Student: The target is a SpoVG family protein from unclassified bacteria.

Target sequence: MTMSDRPDLTSGKPASHTITEVRIRLAPGSGSGLVAFASCVYGGVLLNDIAIRRDPAGHLYLTFPRKLAASGRPHPLHHPIDRGTAAQFEAAVIGQVRQLLGPGEGAAGS

Starting minibinder: GKMITLKEAREIIRRFRKKGYNMGAIIYRNKKTGELIIEITPLSLKRWERILKEYQSPENKDKYEQVAIIAFKRRLSQ

Structure prediction before any mutation:
């Protein structure tokens, strides 16, 4: 058995988890596009300090927390590792924030 | 702001669900910093009870005030 050739044994369906207990902390105007911080529960794990940001075109997106090492290099604390999971977090956090704003919301084109 | 009781929460959830909503948001403010915290959760008494207990605990009741309750309908993705 080689370490590079185990697709059949490792290609099982990925486990899915729900994202729950979304908590939003609105940030005062920062000038960096930061809108808020979010926390949520995923697979029984509390994930904190997810930033909600707005780009210059007005689109909302998430950034996940990083910590500076003693060398000054940033390294991630937690983040999605595939596009499907990343989309799930975007929907659960940003989608709910937009629904919270209610009908007629559409600052940057709803 | 006075925080709602569990009895009031049960009635609020019942009314929102009758209007077709399935999600709620309870909004708190940290009295010291002014920070707003939005607790987004389904209109479920079990989930609301846990949130209410957290914010009405002796540690939190003097730090936070409830400033709004909002309902909405989650439309997409599921």
């Amino acid at each position: 058995m080689t370490m590079s050739d185990r697709p059949d044994l490792t290609s099982g369906k990925p486990a899915s988890h729900t994202i729950t207990e979304v908590r939003i902390r609105l940030a005062p105007g920062s000038g960096s596009g930061l809108v808020a911080f979010a926390s949520c529960v995923y697979g029984g794990v509390l994930l904190n300090d997810i930033a909600i940001r707005r780009d210059p075109a007005g689109h909302l997106y998430l950034t996940f927390p990083r910590k500076l090492a003693a060398s000054g290099r940033p390294h991630p604390l937690h983040h999605p590792i595939d596009r499907g999971t990343a989309a799930q977090f975007e929907a659960a956090v940003i989608g709910q924030v937009r629904q919270l704003l209610g009908p007629g919301e559409g600052a940057a084109g709803s | 702001g006075k925080m709602i009781t569990l009895k009031e929460a049960r009635e609020i959830i019942r009314r929102f669900r009758k209007k077709g909503y399935n999600m709620g948001a309870i909004i708190y403010r940290n009295k010291k910093t002014g920070e707003l915290i939005i607790e987004i959760t389904p209109l479920s008494l079990k989930r609301w009870e846990r949130i209410l207990k957290e914010y009405q605990s002796p540690e939190n009741k003097d730090k936070y005030e409830q400033v709004a309750i909002i309902a909405f309908k989650r439309r997409l993705s599921q």

Tutor: All structures and binding outcomes here are predictions from modelled interfaces, not measurements.

Student: What does the binder mutation E35R do?

Tutor: Glu35, on the binder's second strand, lies against target Arg25 and forms a salt bridge with it. The mutation is expected to hurt, so the starting design remains the reference, our best so far. The mutant cannot be placed reliably on the target, probably because two positive charges now face each other.

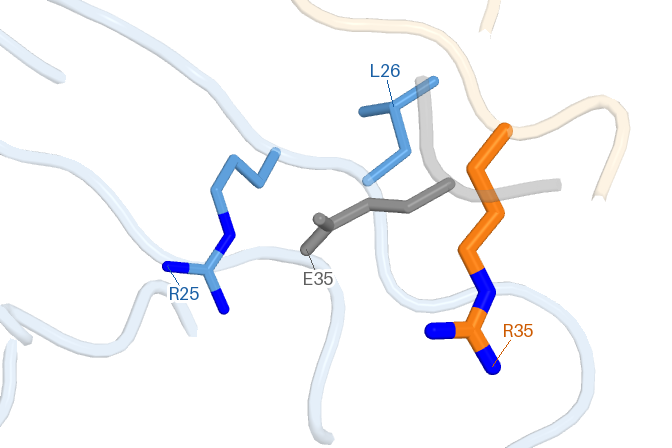
E35R is shown with the old side chain in gray, the new one in orange, and target Arg25 and Leu26 in blue. These views use one predicted model apiece and draw its polar contacts as dashes; the text goes by what most predictions agree on, which may be fewer bonds.

Student: What about F72S?

Tutor: Phe72, on the binder's third strand, rests against Gln99 and Leu100 in a target helix. Serine is expected to make little difference, and the reference stays. It touches both residues too, which suggests that these contacts don't require a ring.

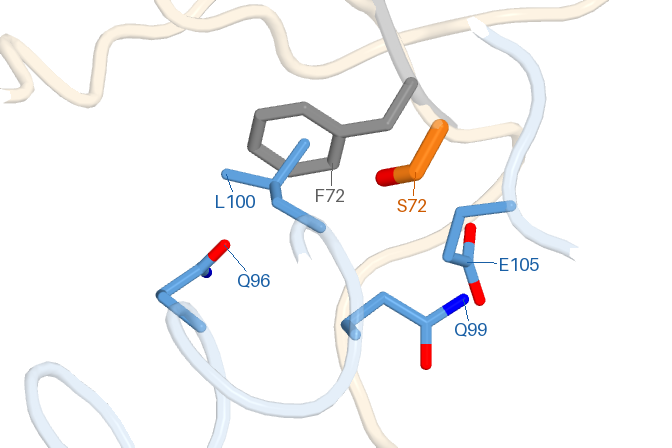
F72S is shown with target Gln96, Gln99, Leu100 and Glu105.

Student: And E39F?

Tutor: Glu39, on the binder's second strand, lies along target Arg23 and makes a salt bridge to it. Phenylalanine is expected to hurt. No dependable binding arrangement emerges, plausibly because an uncharged ring cannot replace the charge pairing.

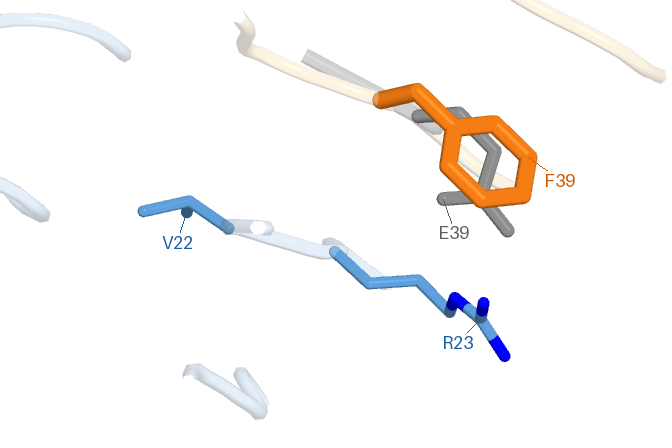
E39F is shown with target Val22 and Arg23.

Student: How does G24A fare?

Tutor: Gly24, on the binder's first strand, has no consistent contact with the target. Alanine is expected to help, and this mutant becomes the reference. The new residue has no consistent contact either, but in a binder loop, Arg74 now meets target Gln96 and Arg75 gains a backbone hydrogen bond to target Gln99. Alanine is less flexible than glycine, so it may act indirectly by steadying the fold.

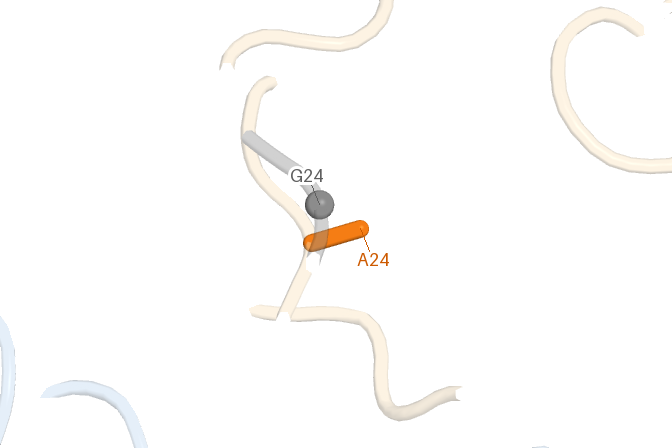
G24A is shown with no target residue near enough to draw.

Student: What happens with M23Q?

Tutor: Met23, also on the binder's first strand, only grazes target Gln96. The mutation is expected to hurt badly, and the mutant's placement becomes uncertain. So light a contact doesn't explain that, though methionine's nonpolar chain may support the binder's own packing.

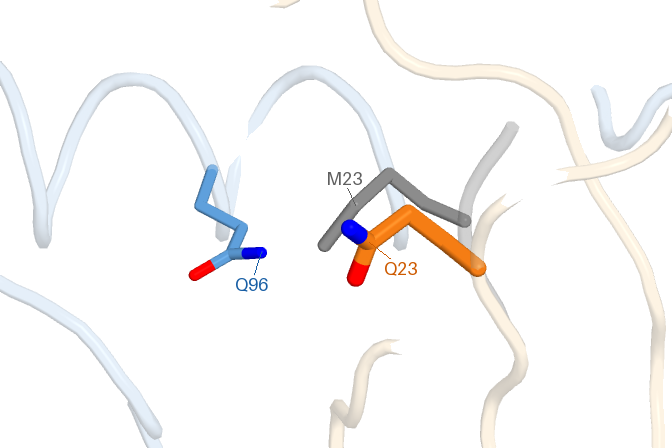
M23Q is shown with target Gln96.

Student: And A71M?

Tutor: Ala71, on the binder's third strand, brushes target Glu105, Gly106 and Ala107. Methionine is expected to be neutral and isn't kept. It skims target Gly106, while binder Ile38 loses its packing against target Ile24, and binder Phe72 against target Gln96. The longer chain seems to find nothing useful to hold.

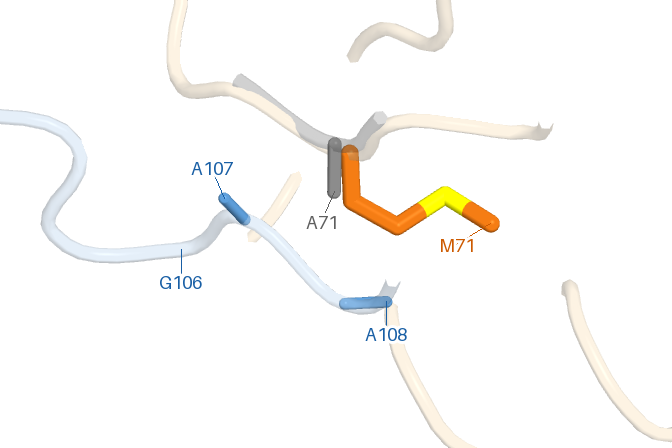
A71M is shown with target Gly106, Ala107 and Ala108.

Student: What about A71Y at the same position?

Tutor: It replaces the same alanine, with its faint contacts near the target's C-terminus. Tyrosine is expected to hurt, and the model gives no trustworthy complex. Perhaps a rigid ring is harder to accommodate here than a small or flexible side chain.

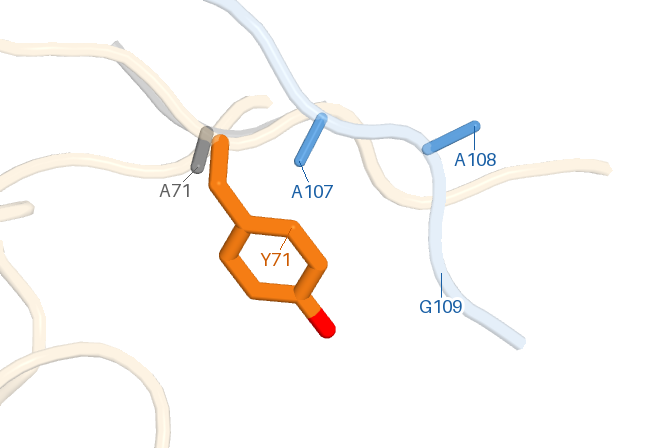
A71Y is shown with target Ala107, Ala108 and Gly109.

Student: What does K73S do?

Tutor: Lys73, in the loop after the binder's third strand, makes glancing contact with target Gln99. Serine is expected to hurt severely. The mutant has no well-defined position on the target, and the contacts don't reveal why.

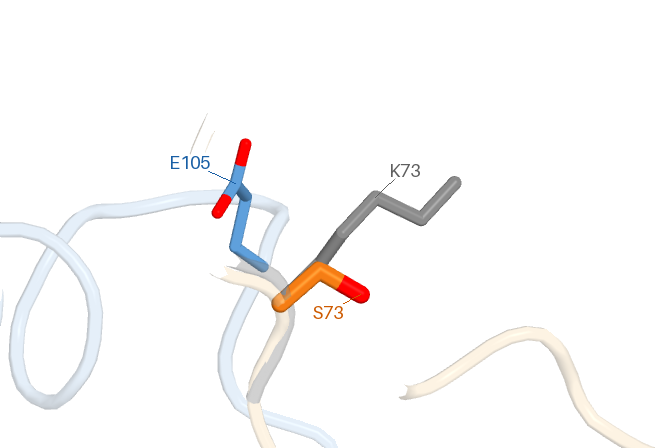
K73S is overlaid on the reference's pose, with target Glu105.

Student: How about F72Y?

Tutor: In the current reference, binder Phe72 sits against target Gln96, Gln99 and Leu100. Tyrosine is expected to help, so it joins G24A in the reference. It hydrogen-bonds to target Gln96 while staying against the other two. Binder Ile40 now reaches target Leu100, and the backbone hydrogen bond to target Gln99 passes from binder Arg75 to Lys73. A ring with a hydroxyl probably suits this mixed surface of leucine and glutamines.

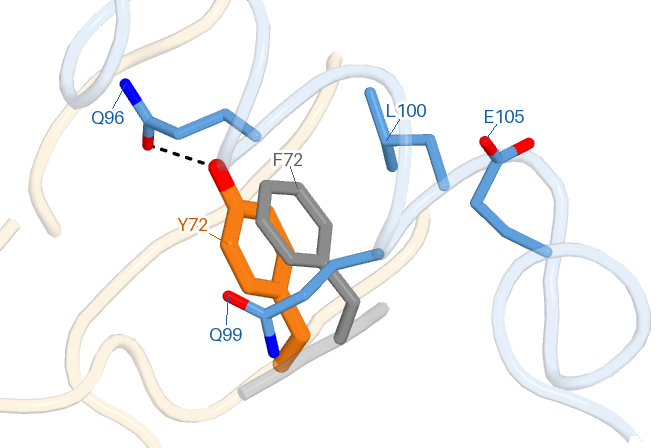
F72Y is shown with target Gln96, Gln99, Leu100 and Glu105.

Student: And I38P?

Tutor: Ile38, on the binder's second strand, pairs backbone to backbone with target Ile24 and nestles against target Ile24 and Leu26. Proline is expected to hurt greatly, with no convincing docking left. It lacks an amide hydrogen and fits strands poorly, so it likely disrupts the pairing between the proteins.

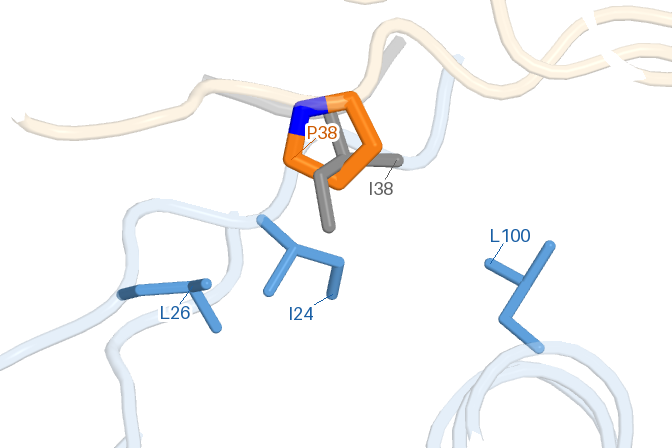
I38P is overlaid on the reference's pose, with target Ile24, Leu26 and Leu100.

Student: What comes of R47A?

Tutor: Arg47, on the binder's second helix, touches target Thr20 and forms a salt bridge with target Glu21. The mutation is expected to help, and the reference now carries it with G24A and F72Y. The alanine makes no lasting target contact, but binder Arg50 now presses against target Glu21. The two arginines may have been competing for one glutamate, so a salt bridge isn't automatically worth keeping.

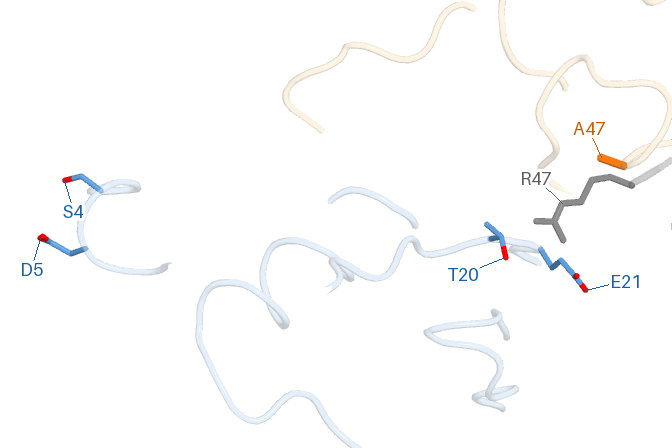
R47A is shown with target Ser4, Asp5, Thr20 and Glu21.

Student: What about A25L?

Tutor: Ala25, on the binder's first strand, sits against target Leu100. Leucine is expected to hurt a great deal, and the binder's placement becomes unreliable. The space probably fits a methyl group and little more.

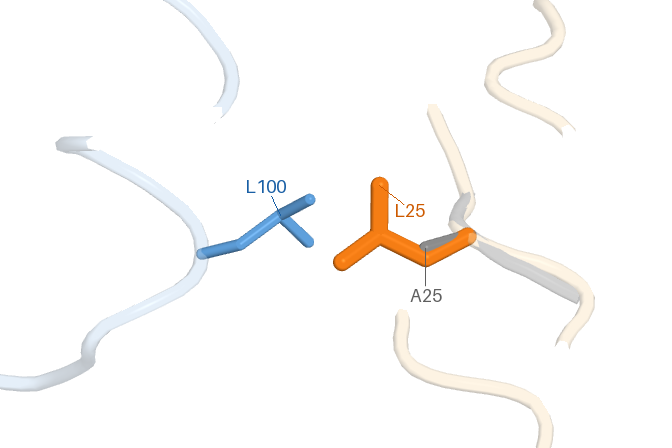
A25L is overlaid on the reference's pose, with target Leu100.

Student: And M23R?

Tutor: Binder Met23 still just brushes target Gln96. Arginine is expected to hurt badly, leaving no credible complex. Both polar replacements fare poorly, which fits a structural role for methionine without proving it.

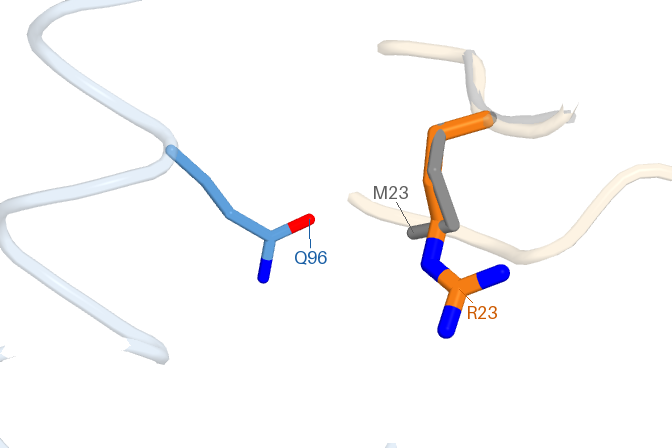
M23R is overlaid on the reference's pose, with target Gln96.

Student: How does K73T do?

Tutor: Binder Lys73 now has a backbone hydrogen bond to target Gln99. Threonine is expected to change little, so the reference keeps lysine. The bond survives, presumably because it doesn't use the side chain.

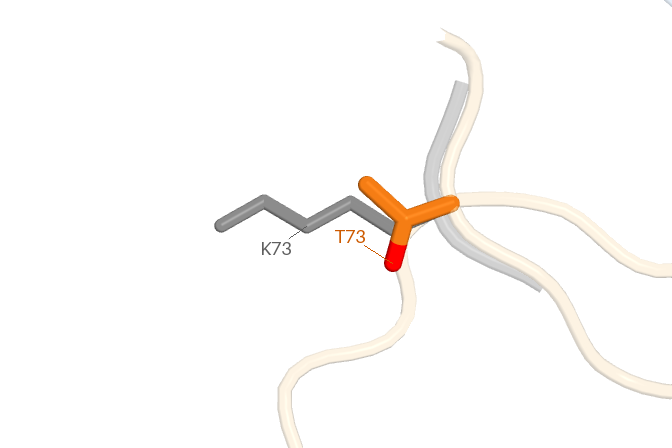
K73T is shown with no target residue near enough to draw.

Student: And K73M?

Tutor: It starts from the same lysine and its backbone bond to target Gln99. Methionine is expected to be neutral too, and isn't adopted. It only grazes that glutamine, so neither the bond nor the positive charge looks essential. Serine's result, which comes from an earlier reference, remains unexplained.

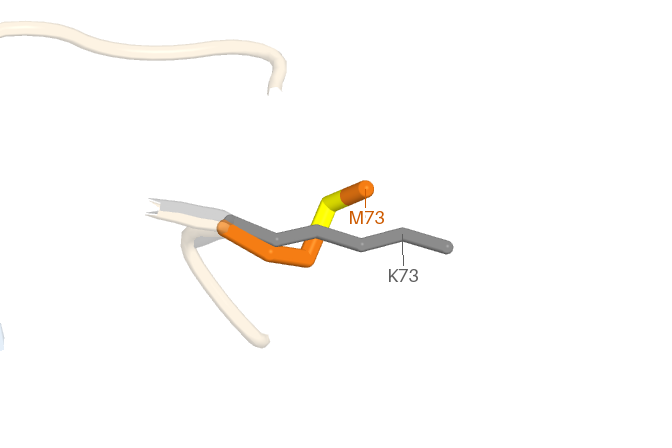
K73M is shown with no target residue near enough to draw.

Student: What does I38L do?

Tutor: Binder Ile38 has its backbone pairing with target Ile24 and its side chain against target Ile24 and Leu26. Leucine is expected to hurt severely. The pairing remains, but that packing disappears and the binder shifts. Binder Ile40 also loses target Leu100, and binder Lys73 its bond to target Gln99. Shape is the likely cause: the two residues are equal in size, but isoleucine branches nearer the backbone, which suits strands.

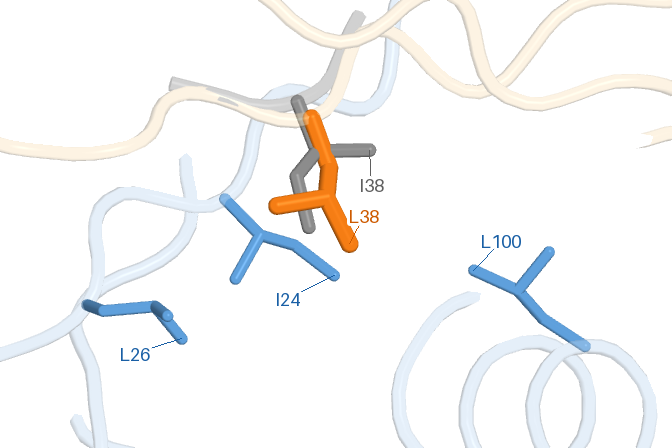
I38L is shown with target Ile24, Leu26 and Leu100.

Student: How about R50Y?

Tutor: Arg50, on the binder's second helix, leans on target Glu21 and forms a salt bridge with it. Tyrosine is expected to hurt greatly, and the mutant can't be positioned with any certainty. With binder Arg47 already gone, that glutamate is probably left without a positive partner.

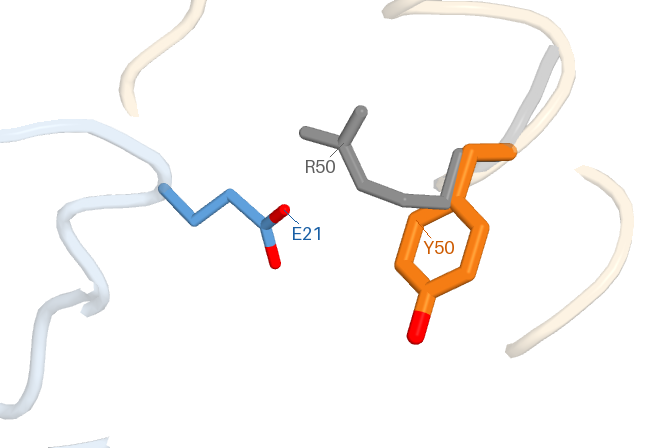
R50Y is overlaid on the reference's pose, with target Glu21.

Student: And E35K?

Tutor: In this reference, binder Glu35 has only faint contact with target Arg25 and Leu26. Lysine is expected to hurt badly, with no reliable bound arrangement. As with arginine at this position, repulsion from target Arg25 is plausible, since charges interact even without close packing.

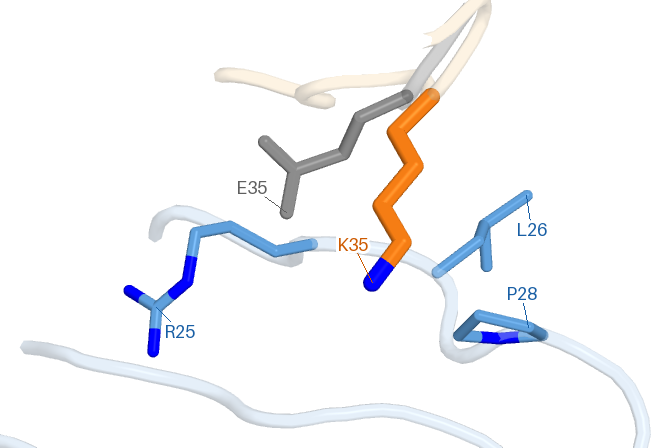
E35K is overlaid on the reference's pose, with target Arg25, Leu26 and Pro28.

Student: What about E39N?

Tutor: Binder Glu39 still lies along target Arg23 in a salt bridge. Asparagine is expected to hurt, so the reference stands. It hydrogen-bonds to that arginine, but a neutral partner apparently offers less than a negative one, in keeping with the phenylalanine result.

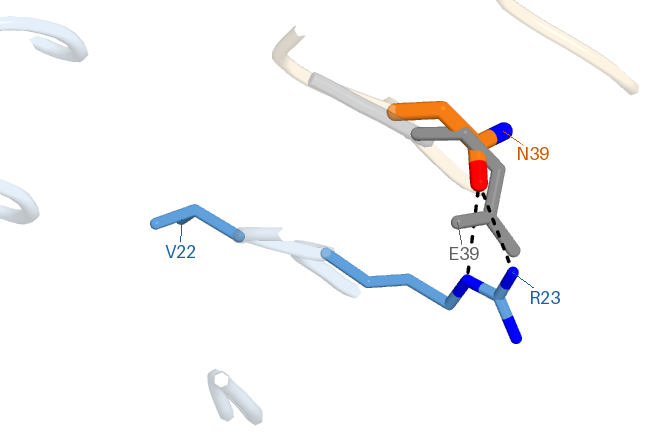
E39N is shown with target Val22 and Arg23.

Student: Which design is best overall?

Tutor: It is G24A+R47A+F72Y, which is predicted to bind far better than the starting design and has a confidently modelled interface.

Its sequence: GKMITLKEAREIIRRFRKKGYNMAAIIYRNKKTGELIIEITPLSLKAWERILKEYQSPENKDKYEQVAIIAYKRRLSQ

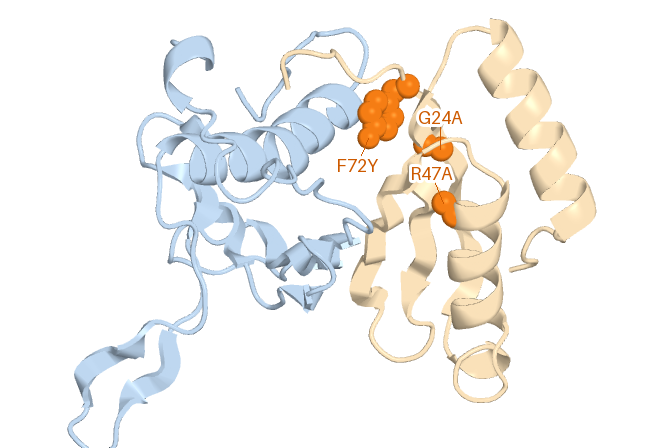
The final complex is shown with the target in pale blue, the binder in pale orange, and the side chains changed by G24A+R47A+F72Y as orange spheres.

Student: So what does this target want from a binder?

Tutor: The predictions favor a strand that pairs with the target's own. Binder Leu36, Ile38 and Ile40 make backbone hydrogen bonds with target Leu26, Ile24 and Val22, respectively, and add nonpolar packing. Binder position 38 favors isoleucine, and both proline and leucine are best avoided there.

Around that strand, they favor complementary charges. Binder Glu39 and Glu54 pair with target Arg23, and binder Arg50 with target Glu21, while position 47 does better as alanine than as a second arginine. Binder Ile37 lies against target Arg23 and Arg25. Keep binder position 39 acidic, and avoid a positive charge at 35.

Against the target helix, they favor a small residue at binder position 25 and tyrosine at 72, which combines packing with a hydrogen bond to target Gln96. The following binder loop adds backbone bonds to target Gln99 from Lys73 and, in the final model, Arg75 again.

Binder positions with little side-chain contact matter too. The predictions favor alanine over glycine at 24 and methionine over glutamine or arginine at 23, and they argue against tyrosine at 71 and serine at 73.